Side-chain changes in a minibinder against a Thermotogota alkaline shock protein

A lone histidine marked one end of the binding site on the alkaline shock protein from Thermotogota. From its loop, a strand of alternating glutamates and hydrophobic residues led toward a largely nonpolar helical surface. All structures and outcomes described here were computed, and none was measured.

Target sequence: MKIMLEHGELEITVEALKKIVYLATVESYGTVGIGESRSFFERIFGGDKGIKIEELEDSSLNVDVYIEVEYGVNIKEVARNIADNVAHKLKTLAGCENLNITVHVVGIK

Starting 64-residue binder: QSYLERIRRFLWGNAEEEVEEEGTEYARRRYRKAERKERVVERVAKMLMKYEDVDLEKYLIIRV

Predicted complex (target, then binder):
């Protein structure tokens, strides 16, 4: 994502956007902050490895988040909460407006 | 010097140069734009630094 100026540009990279999406996903799956909960998600997701972002020519973002859920969770509710928080964080932190967020549940633990 | 300070100089340097060359109202509009862009960059940098000592050059790139 590029911020254009008269004398050059500043780019917010896809890697930066992936970290934003990772943080939003961790928050939605039950925990924010430092310590045990963050460590749990890092063991499961390997940081941002379950996140794919494609920036289109019209500045739209296609975001795919791949998660595993715990047995007995409400999958639809978890996926909706993740998608909502991801959209919120991308809008508020990086100013992204055209977002297509898809949450993929790839397994049950 | 931190890379974040280099980014700030880049953003504010562009705004300050235009203030000197342009009329007062046009310059104020440009200045407000630079302030909003800096806030976006600062929010992203702050988030990234929550993880660990992050090499911001990998995530926020200046091109002249």
């Amino acid at each position: 994502m590029k911020i254009m100026l008269e004398h050059g540009e500043l780019e917010i990279t896809v890697e930066a956007l992936k970290k934003i999406v990772y943080l939003a996903t961790v928050e939605s799956y039950g925990t924010v902050g430092i310590g045990e909960s963050r460590s749990f998600f890092e063991r499961i997701f390997g940081g941002d490895k379950g996140i794919k972002i494609e920036e289109l020519e019209d500045s739209s973002l296609n975001v795919d988040v791949y998660i595993e859920v715990e047995y007995g969770v409400n999958i639809k509710e978890v996926a909706r909460n993740i998608a909502d928080n991801v959209a919120h964080k991308l809008k508020t932190l990086a100013g992204c407006e055209n977002l297509n967020i898809t949450v993929h549940v790839v397994g049950i633990k | 010097q931190s890379y974040l300070e280099r980014i700030r100089r880049f953003l504010w340097g562009n705004a300050e140069e235009e203030v000197e060359e342009e009329g007062t109202e046009y310059a104020r509009r440009r200045y407000r734009k630079a302030e909003r862009k800096e806030r976006v960059v600062e929010r992203v940098a702050k988030m990234l630094m929550k993880y660990e000592d992050v090499d911001l050059e990998k995530y926020l790139i200046i091109r002249v």

The binder's strand paired with the target's backbone from Glu9 to Thr13. Its first helix lay against target Leu5 and Leu10, while its third covered target Ile20, Leu93 and Ala94. Each candidate was made from the baseline, the best design so far, and compared with it.

The first candidate changed tryptophan 12 to leucine in the first helix, where the tryptophan had no lasting contact with the target. It ranked far better and became the baseline. Leu12 also stayed off the interface, but binder Phe10 and Leu11 now met target Leu10, and the Phe10 backbone hydrogen-bonded to target His7, although binder Lys37 left target Leu5. The smaller side chain may have let the helix settle closer.

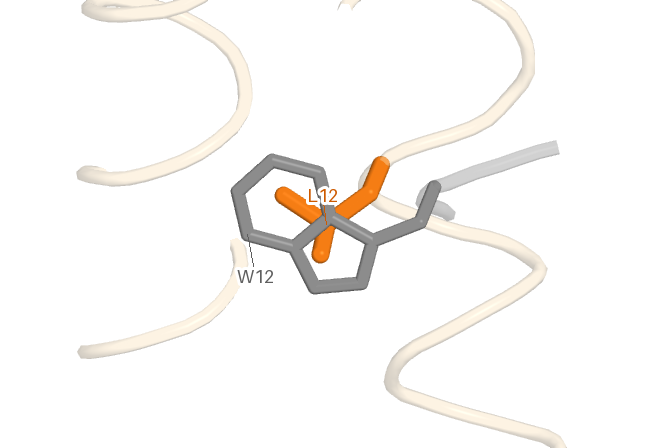
Tryptophan 12 to leucine, with the old side chain gray and the new orange; target residues, blue in close-ups, are too distant to appear here. These views use one predicted model apiece and draw its polar contacts as dashes; the text follows the consensus of the predictions, so the two can differ.

The next changes were arginine 43 to glutamate and arginine 63 to lysine. Arg43, in the third helix, touched target Leu93 and hydrogen-bonded to the Thr92 backbone; Arg63, on the strand, formed salt bridges with target Glu9 and Glu11. Computed binding went down. Glu43 only grazed Leu93, and Lys63 kept the backbone pairing without the salt bridges. Either loss could have been responsible.

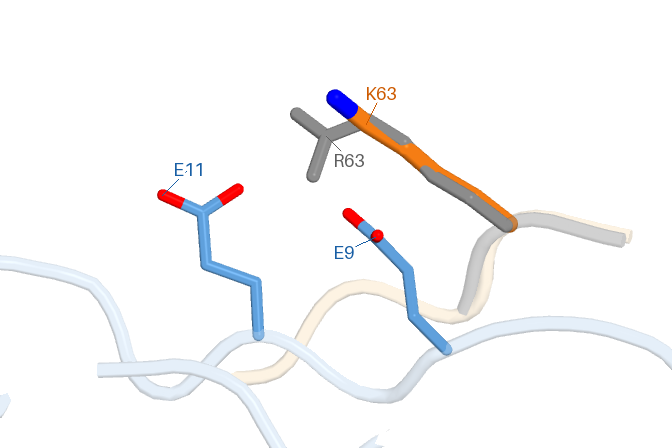
Arginine 63 to lysine, with target Glu9 and Glu11.

Leucine 48 to glutamate, isoleucine 61 to tyrosine and arginine 63 to tyrosine came together. Leu48, in the third helix, rested on target Ala16 and Lys19, while Ile61 and Arg63 paired with target Glu11 and Glu9. The candidate ranked far worse, and no reliable complex emerged. Placing a charge against a nonpolar patch was one plausible cause.

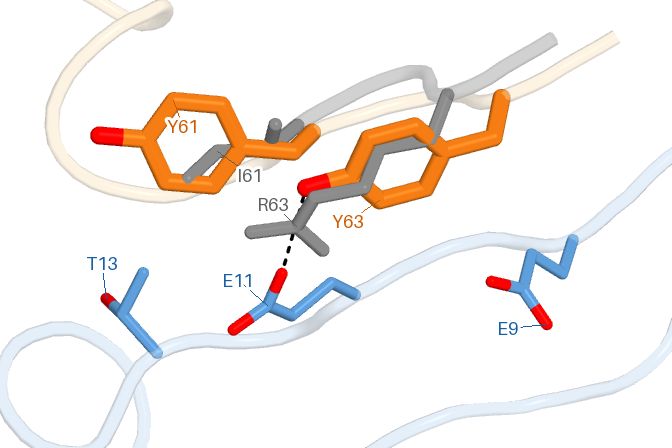
Arginine 63 and isoleucine 61 each to tyrosine, with target Glu9, Glu11 and Thr13.

Another candidate combined glycine 13 to serine, tyrosine 59 to threonine and isoleucine 61 to methionine. Gly13 lay in a loop clear of the target, Tyr59 covered target Glu15, Ala16 and Lys19, and Ile61 leaned on target Thr13. The predicted loss was large, and the binder's placement became uncertain. Losing the aromatic ring or the strand-favoring isoleucine may have loosened the pairing.

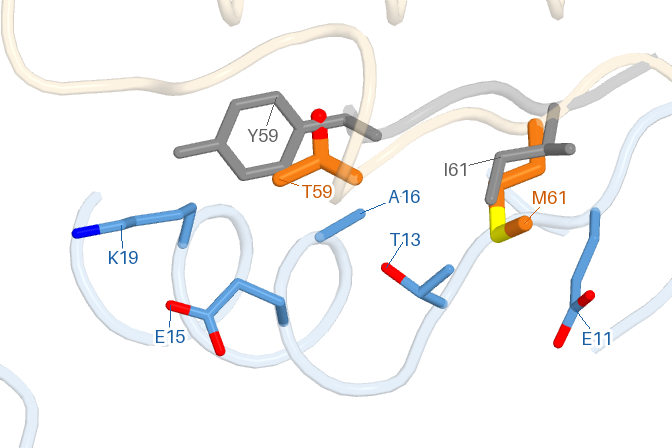
Tyrosine 59 to threonine and isoleucine 61 to methionine, with target Glu11, Thr13, Glu15, Ala16 and Lys19.

Tyrosine 59 to tryptophan and arginine 63 to histidine altered that same ring and the residue bridging the target's strand glutamates. Computed binding was essentially unchanged. Trp59 retained target Thr13, Ala16 and Lys19 but lost Glu15, and His63 replaced the salt bridges with a hydrogen bond to target Glu11. Together, another aromatic ring and another polar partner seemed adequate substitutes.

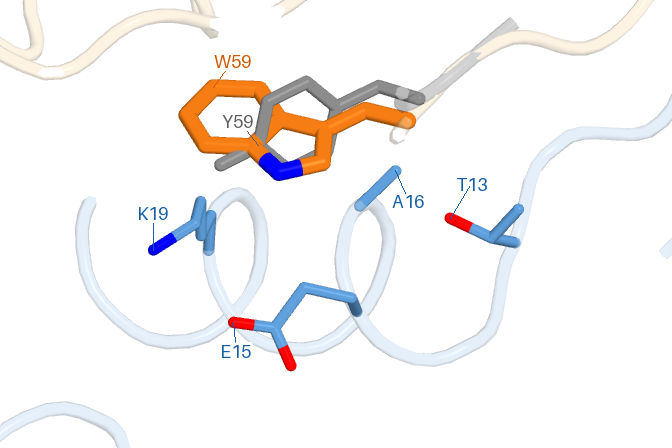
Tyrosine 59 to tryptophan, with target Thr13, Glu15, Ala16 and Lys19.

Leucine 60 to phenylalanine was tried alone, at a strand position resting on target Ile12. It was predicted to diminish binding greatly, and gave no dependable arrangement of the chains. The ring probably lacked room among this baseline's side chains.

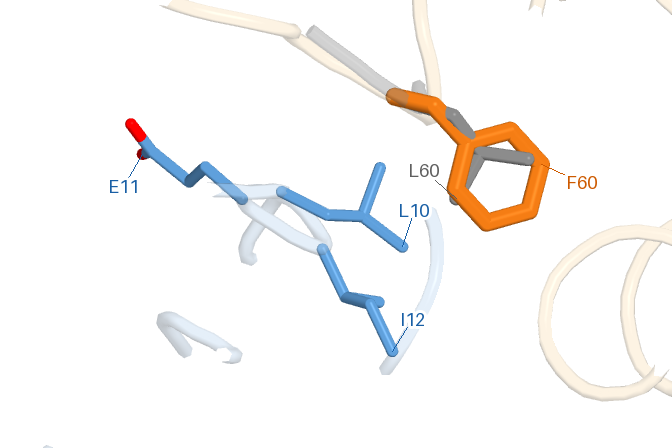
Leucine 60 to phenylalanine, with target Leu10, Glu11 and Ile12.

Glycine 13 to tyrosine accompanied valine 40 to alanine and arginine 43 to alanine. The glycine had no partner, whereas Val40 touched target Ala94 and Arg43 held target Thr92 and Leu93. Computed binding fell steeply. Tyr13 reached target His7 and binder Asn14 gained hydrogen bonds to that loop, but binder Ile7 and Phe10 left target Leu10, and the alanines made little or no contact. The new contacts apparently could not repay the lost packing.

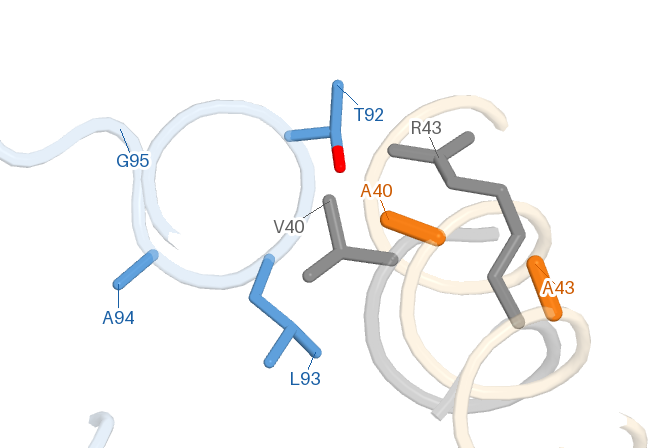
Valine 40 and arginine 43 each to alanine, with target Thr92 through Gly95.

Phenylalanine 10 to isoleucine replaced a ring that spanned target Leu5 and His7 through Leu10. This candidate ranked worse. Ile10 merely brushed Leu5, and binder Leu11 lost target Leu10, suggesting that a short, branched side chain could not cover the loop as a flat ring did.

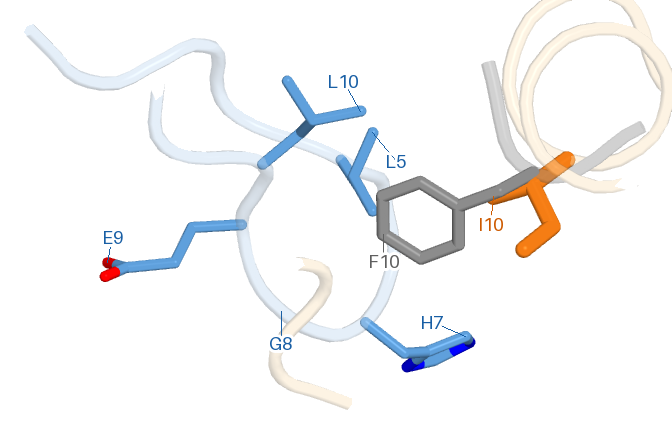
Phenylalanine 10 to isoleucine, with target Leu5 and His7 through Leu10.

Arginine 30 to valine and valine 64 to leucine involved a third-helix residue with no persistent contact and a terminal one that skimmed target His7 and Gly8. The result was a predicted loss. Contacts at both positions stayed the same, yet binder Phe10 lost its hold on His7, an indirect effect with no evident cause.

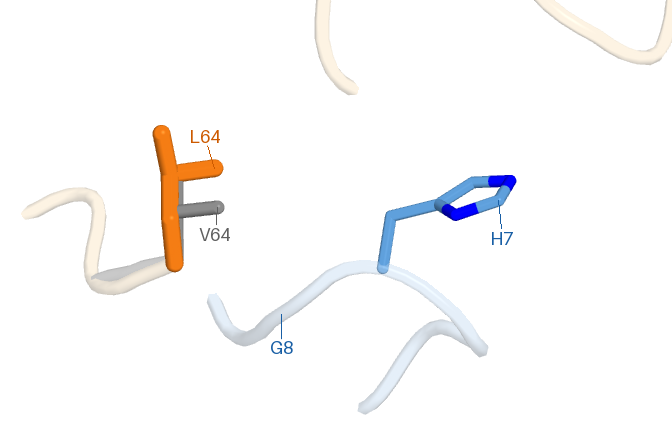
Valine 64 to leucine, with target His7 and Gly8.

Next came methionine 47 to tryptophan and tyrosine 59 to arginine. Met47, in the third helix, lay on target Ile20 and Leu23, and Tyr59 on target Glu15, Ala16 and Lys19. The pair ranked far worse. Trp47 added target Leu93, while Arg59 formed a salt bridge with Glu15 but left Lys19. Crowding by the indole or loss of the tyrosine ring may have outweighed these additions.

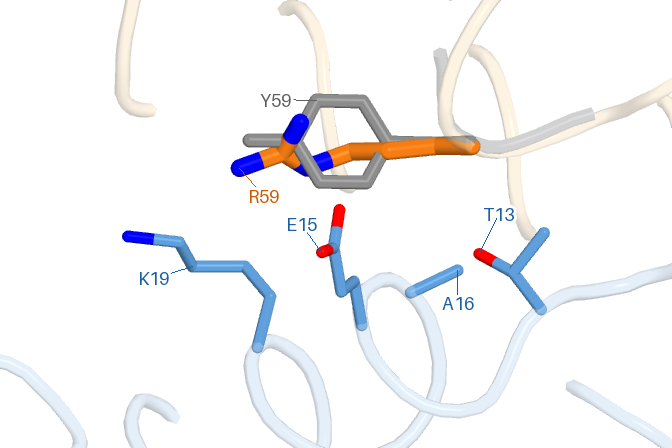
Tyrosine 59 to arginine, with target Thr13, Glu15, Ala16 and Lys19.

Leucine 48 to threonine and tyrosine 51 to isoleucine both concerned target Lys19. Leu48 touched it and Ala16, while the loop residue Tyr51 hydrogen-bonded to its backbone and also met target Leu23. The changes were expected to hurt severely. No convincing binding mode remained, perhaps because the shorter side chains could not cover the target helix.

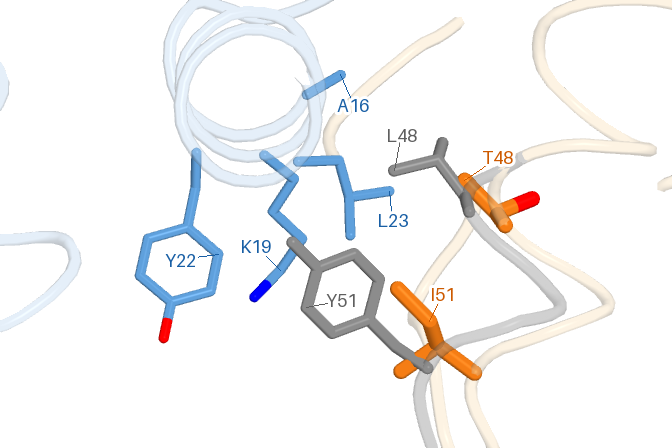
Tyrosine 51 to isoleucine and leucine 48 to threonine, overlaid on the earlier design's pose, with target Ala16, Lys19, Tyr22 and Leu23.

Arginine 30 to methionine, away from the contacts, was joined by leucine 48 to tyrosine, over target Ala16 and Lys19, and isoleucine 61 to tryptophan, beside target Thr13. Computed binding dropped sharply, and the binder found no well-defined position. Either aromatic side chain may have been too bulky.

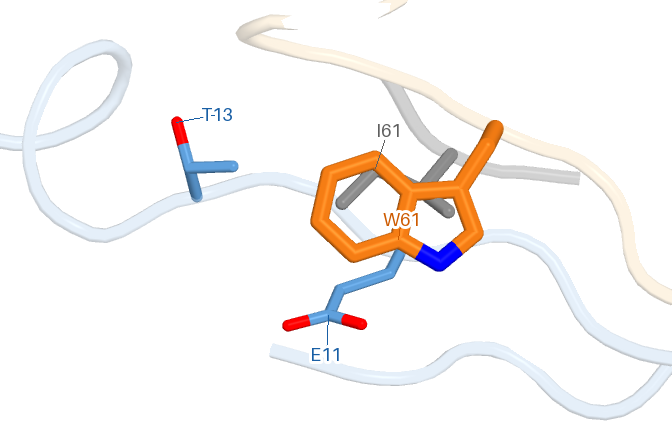
Isoleucine 61 to tryptophan, with target Glu11 and Thr13.

Isoleucine 7 to leucine and valine 40 to methionine changed residues touching target Leu10 and Ala94, respectively. The candidate ranked about level with the baseline and was not kept. Met40 shifted to target Leu93, Leu7 scarcely reached Leu10, and binder Lys37 lost target Ile3. Small gains and losses may have cancelled.

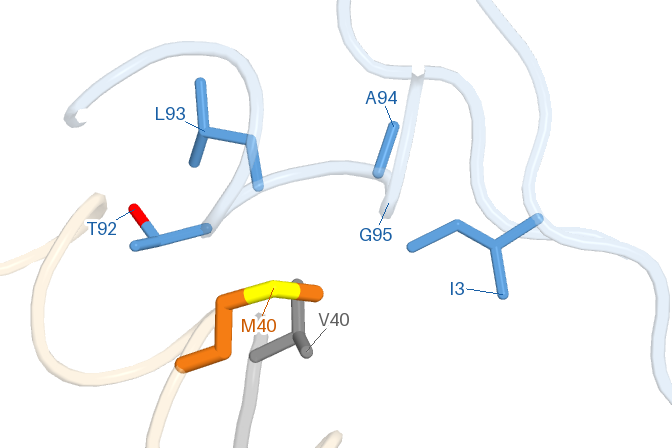
Valine 40 to methionine, with target Ile3 and Thr92 through Gly95.

A further candidate carried arginine 30 to serine, valine 44 to arginine and isoleucine 61 to arginine. Arg30 had no regular partner, Val44 sat among target Ile12, Ile20 and Ala94, and Ile61 lay along target Glu11 and Thr13. A large predicted loss followed, with no trustworthy pose. Burying a long, charged side chain at position 44 was a likely contributor.

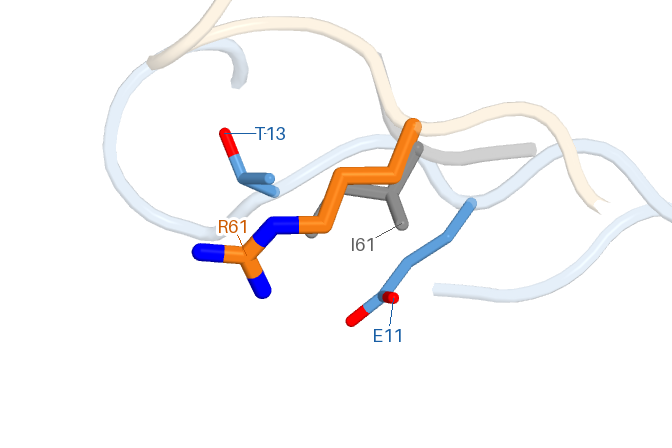
Isoleucine 61 to arginine, with target Glu11 and Thr13.

Glycine 13 to lysine, in the loop clear of the target, was paired with leucine 60 to phenylalanine, against target Ile12. The combination ranked far worse and could not be placed with confidence. Phe60 alone had done likewise, so the lysine's part remained unclear.

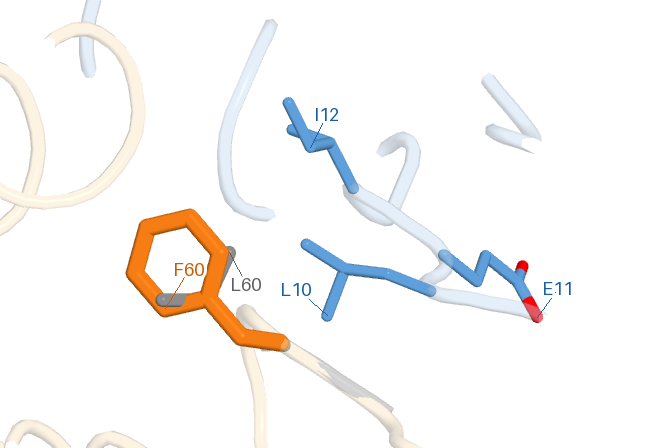
Leucine 60 to phenylalanine, beside target Leu10, Glu11 and Ile12.

Valine 40 to methionine, valine 44 to alanine and valine 64 to glutamine were then combined. Val40 touched target Ala94, Val44 met target Ile12, Ile20 and Ala94, and Val64 skimmed target His7 and Gly8. The set was predicted to boost binding and became the baseline. Met40 spread across target Thr92, Leu93 and Ala94, Ala44 met Leu93, and Gln64 stayed peripheral. A longer side chain one turn from a shorter one may have seated the helix better, though no change was isolated.

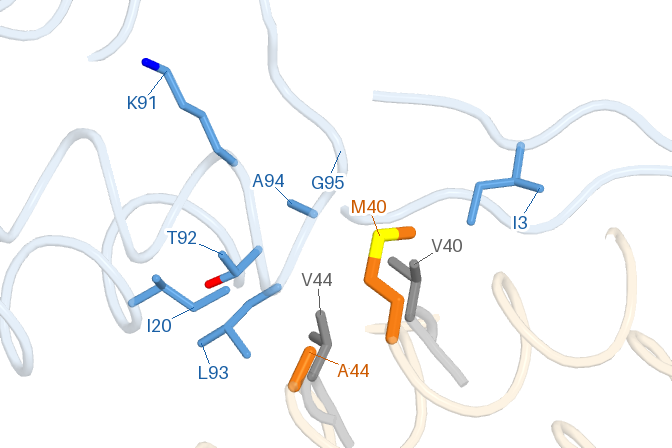
Valine 40 to methionine and valine 44 to alanine, with target Ile3, Ile20 and Lys91 through Gly95.

Phenylalanine 10 to tyrosine and arginine 63 to alanine altered the ring on the target's His7 loop and the partner of its Glu9 and Glu11. Computed binding went down. Tyr10 hydrogen-bonded to the Glu9 backbone but lost target Gly8 and Leu10, and Ala63 could form no salt bridges. These losses apparently outweighed new contacts from binder Leu11, Lys37 and Met47.

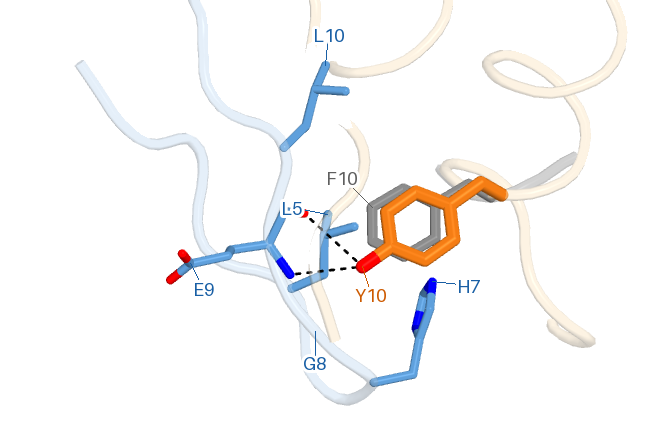
Phenylalanine 10 to tyrosine, with target Leu5 and His7 through Leu10.

Lysine 37 to asparagine and leucine 60 to phenylalanine changed a third-helix residue on target Ile3 and the strand residue on target Ile12. The candidate ranked better, and both changes were kept. Each position retained its partner, and the backbone of binder Lys58 gained a hydrogen bond to target Thr13, while binder Leu48 and Tyr51 lost target Ala16 and Tyr22, respectively. Because Val44 had also touched Ile12, its earlier replacement by alanine may have made room for the ring, although Asn37 or the other retained changes could have contributed.

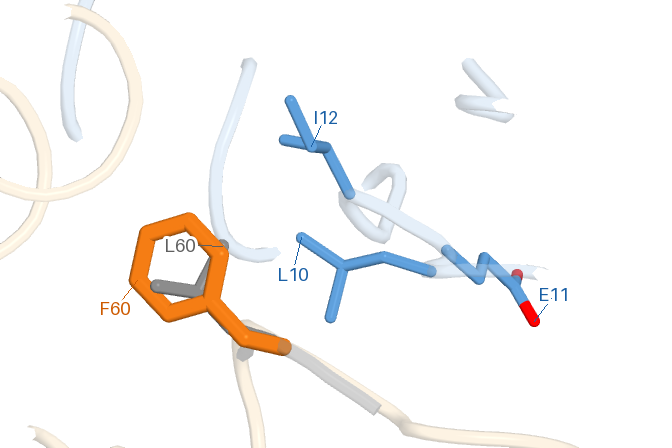
Leucine 60 to phenylalanine, shown with target Leu10, Glu11 and Ile12.

This design, carrying Leu12, Asn37, Met40, Ala44, Phe60 and Gln64, was the best overall and ranked far better than the start, with a confidently predicted interface.

Final sequence: QSYLERIRRFLLGNAEEEVEEEGTEYARRRYRKAERNERMVERAAKMLMKYEDVDLEKYFIIRQ

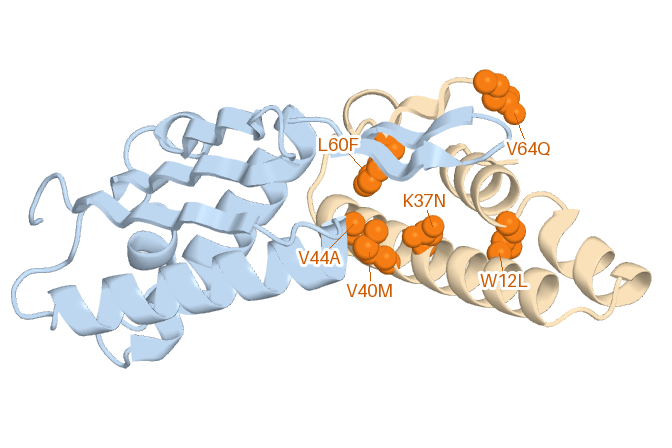
The final complex, with the target pale blue, the binder pale orange and side chains that differ from the start as orange spheres.

The predictions favored a binder whose positions 59, 61 and 63 paired with the backbone of target Thr13, Glu11 and Glu9. The better designs had an aromatic residue at 59, isoleucine at 61 and arginine at 63, where histidine was tolerated alongside Trp59. In the first helix, they had phenylalanine at 10 to cover the target's His7 loop, hydrophobic residues at 7 and 11 against target Leu10, and leucine rather than tryptophan at 12. Binder Met40 and Ala44 suited the surface around target Leu93, while binder Met47, Leu48 and Tyr51 covered target Lys19 and Leu23.

The predictions disfavored isoleucine at 10 and, on the less certain evidence of combined changes, charges at 44 or 48, bulky rings at 48 or 61, nonaromatic residues at 59 and removal of Arg43. Position 60 called for a hydrophobic side chain sized to its surroundings: leucine while Val44 was present, and phenylalanine only once the third helix had been altered.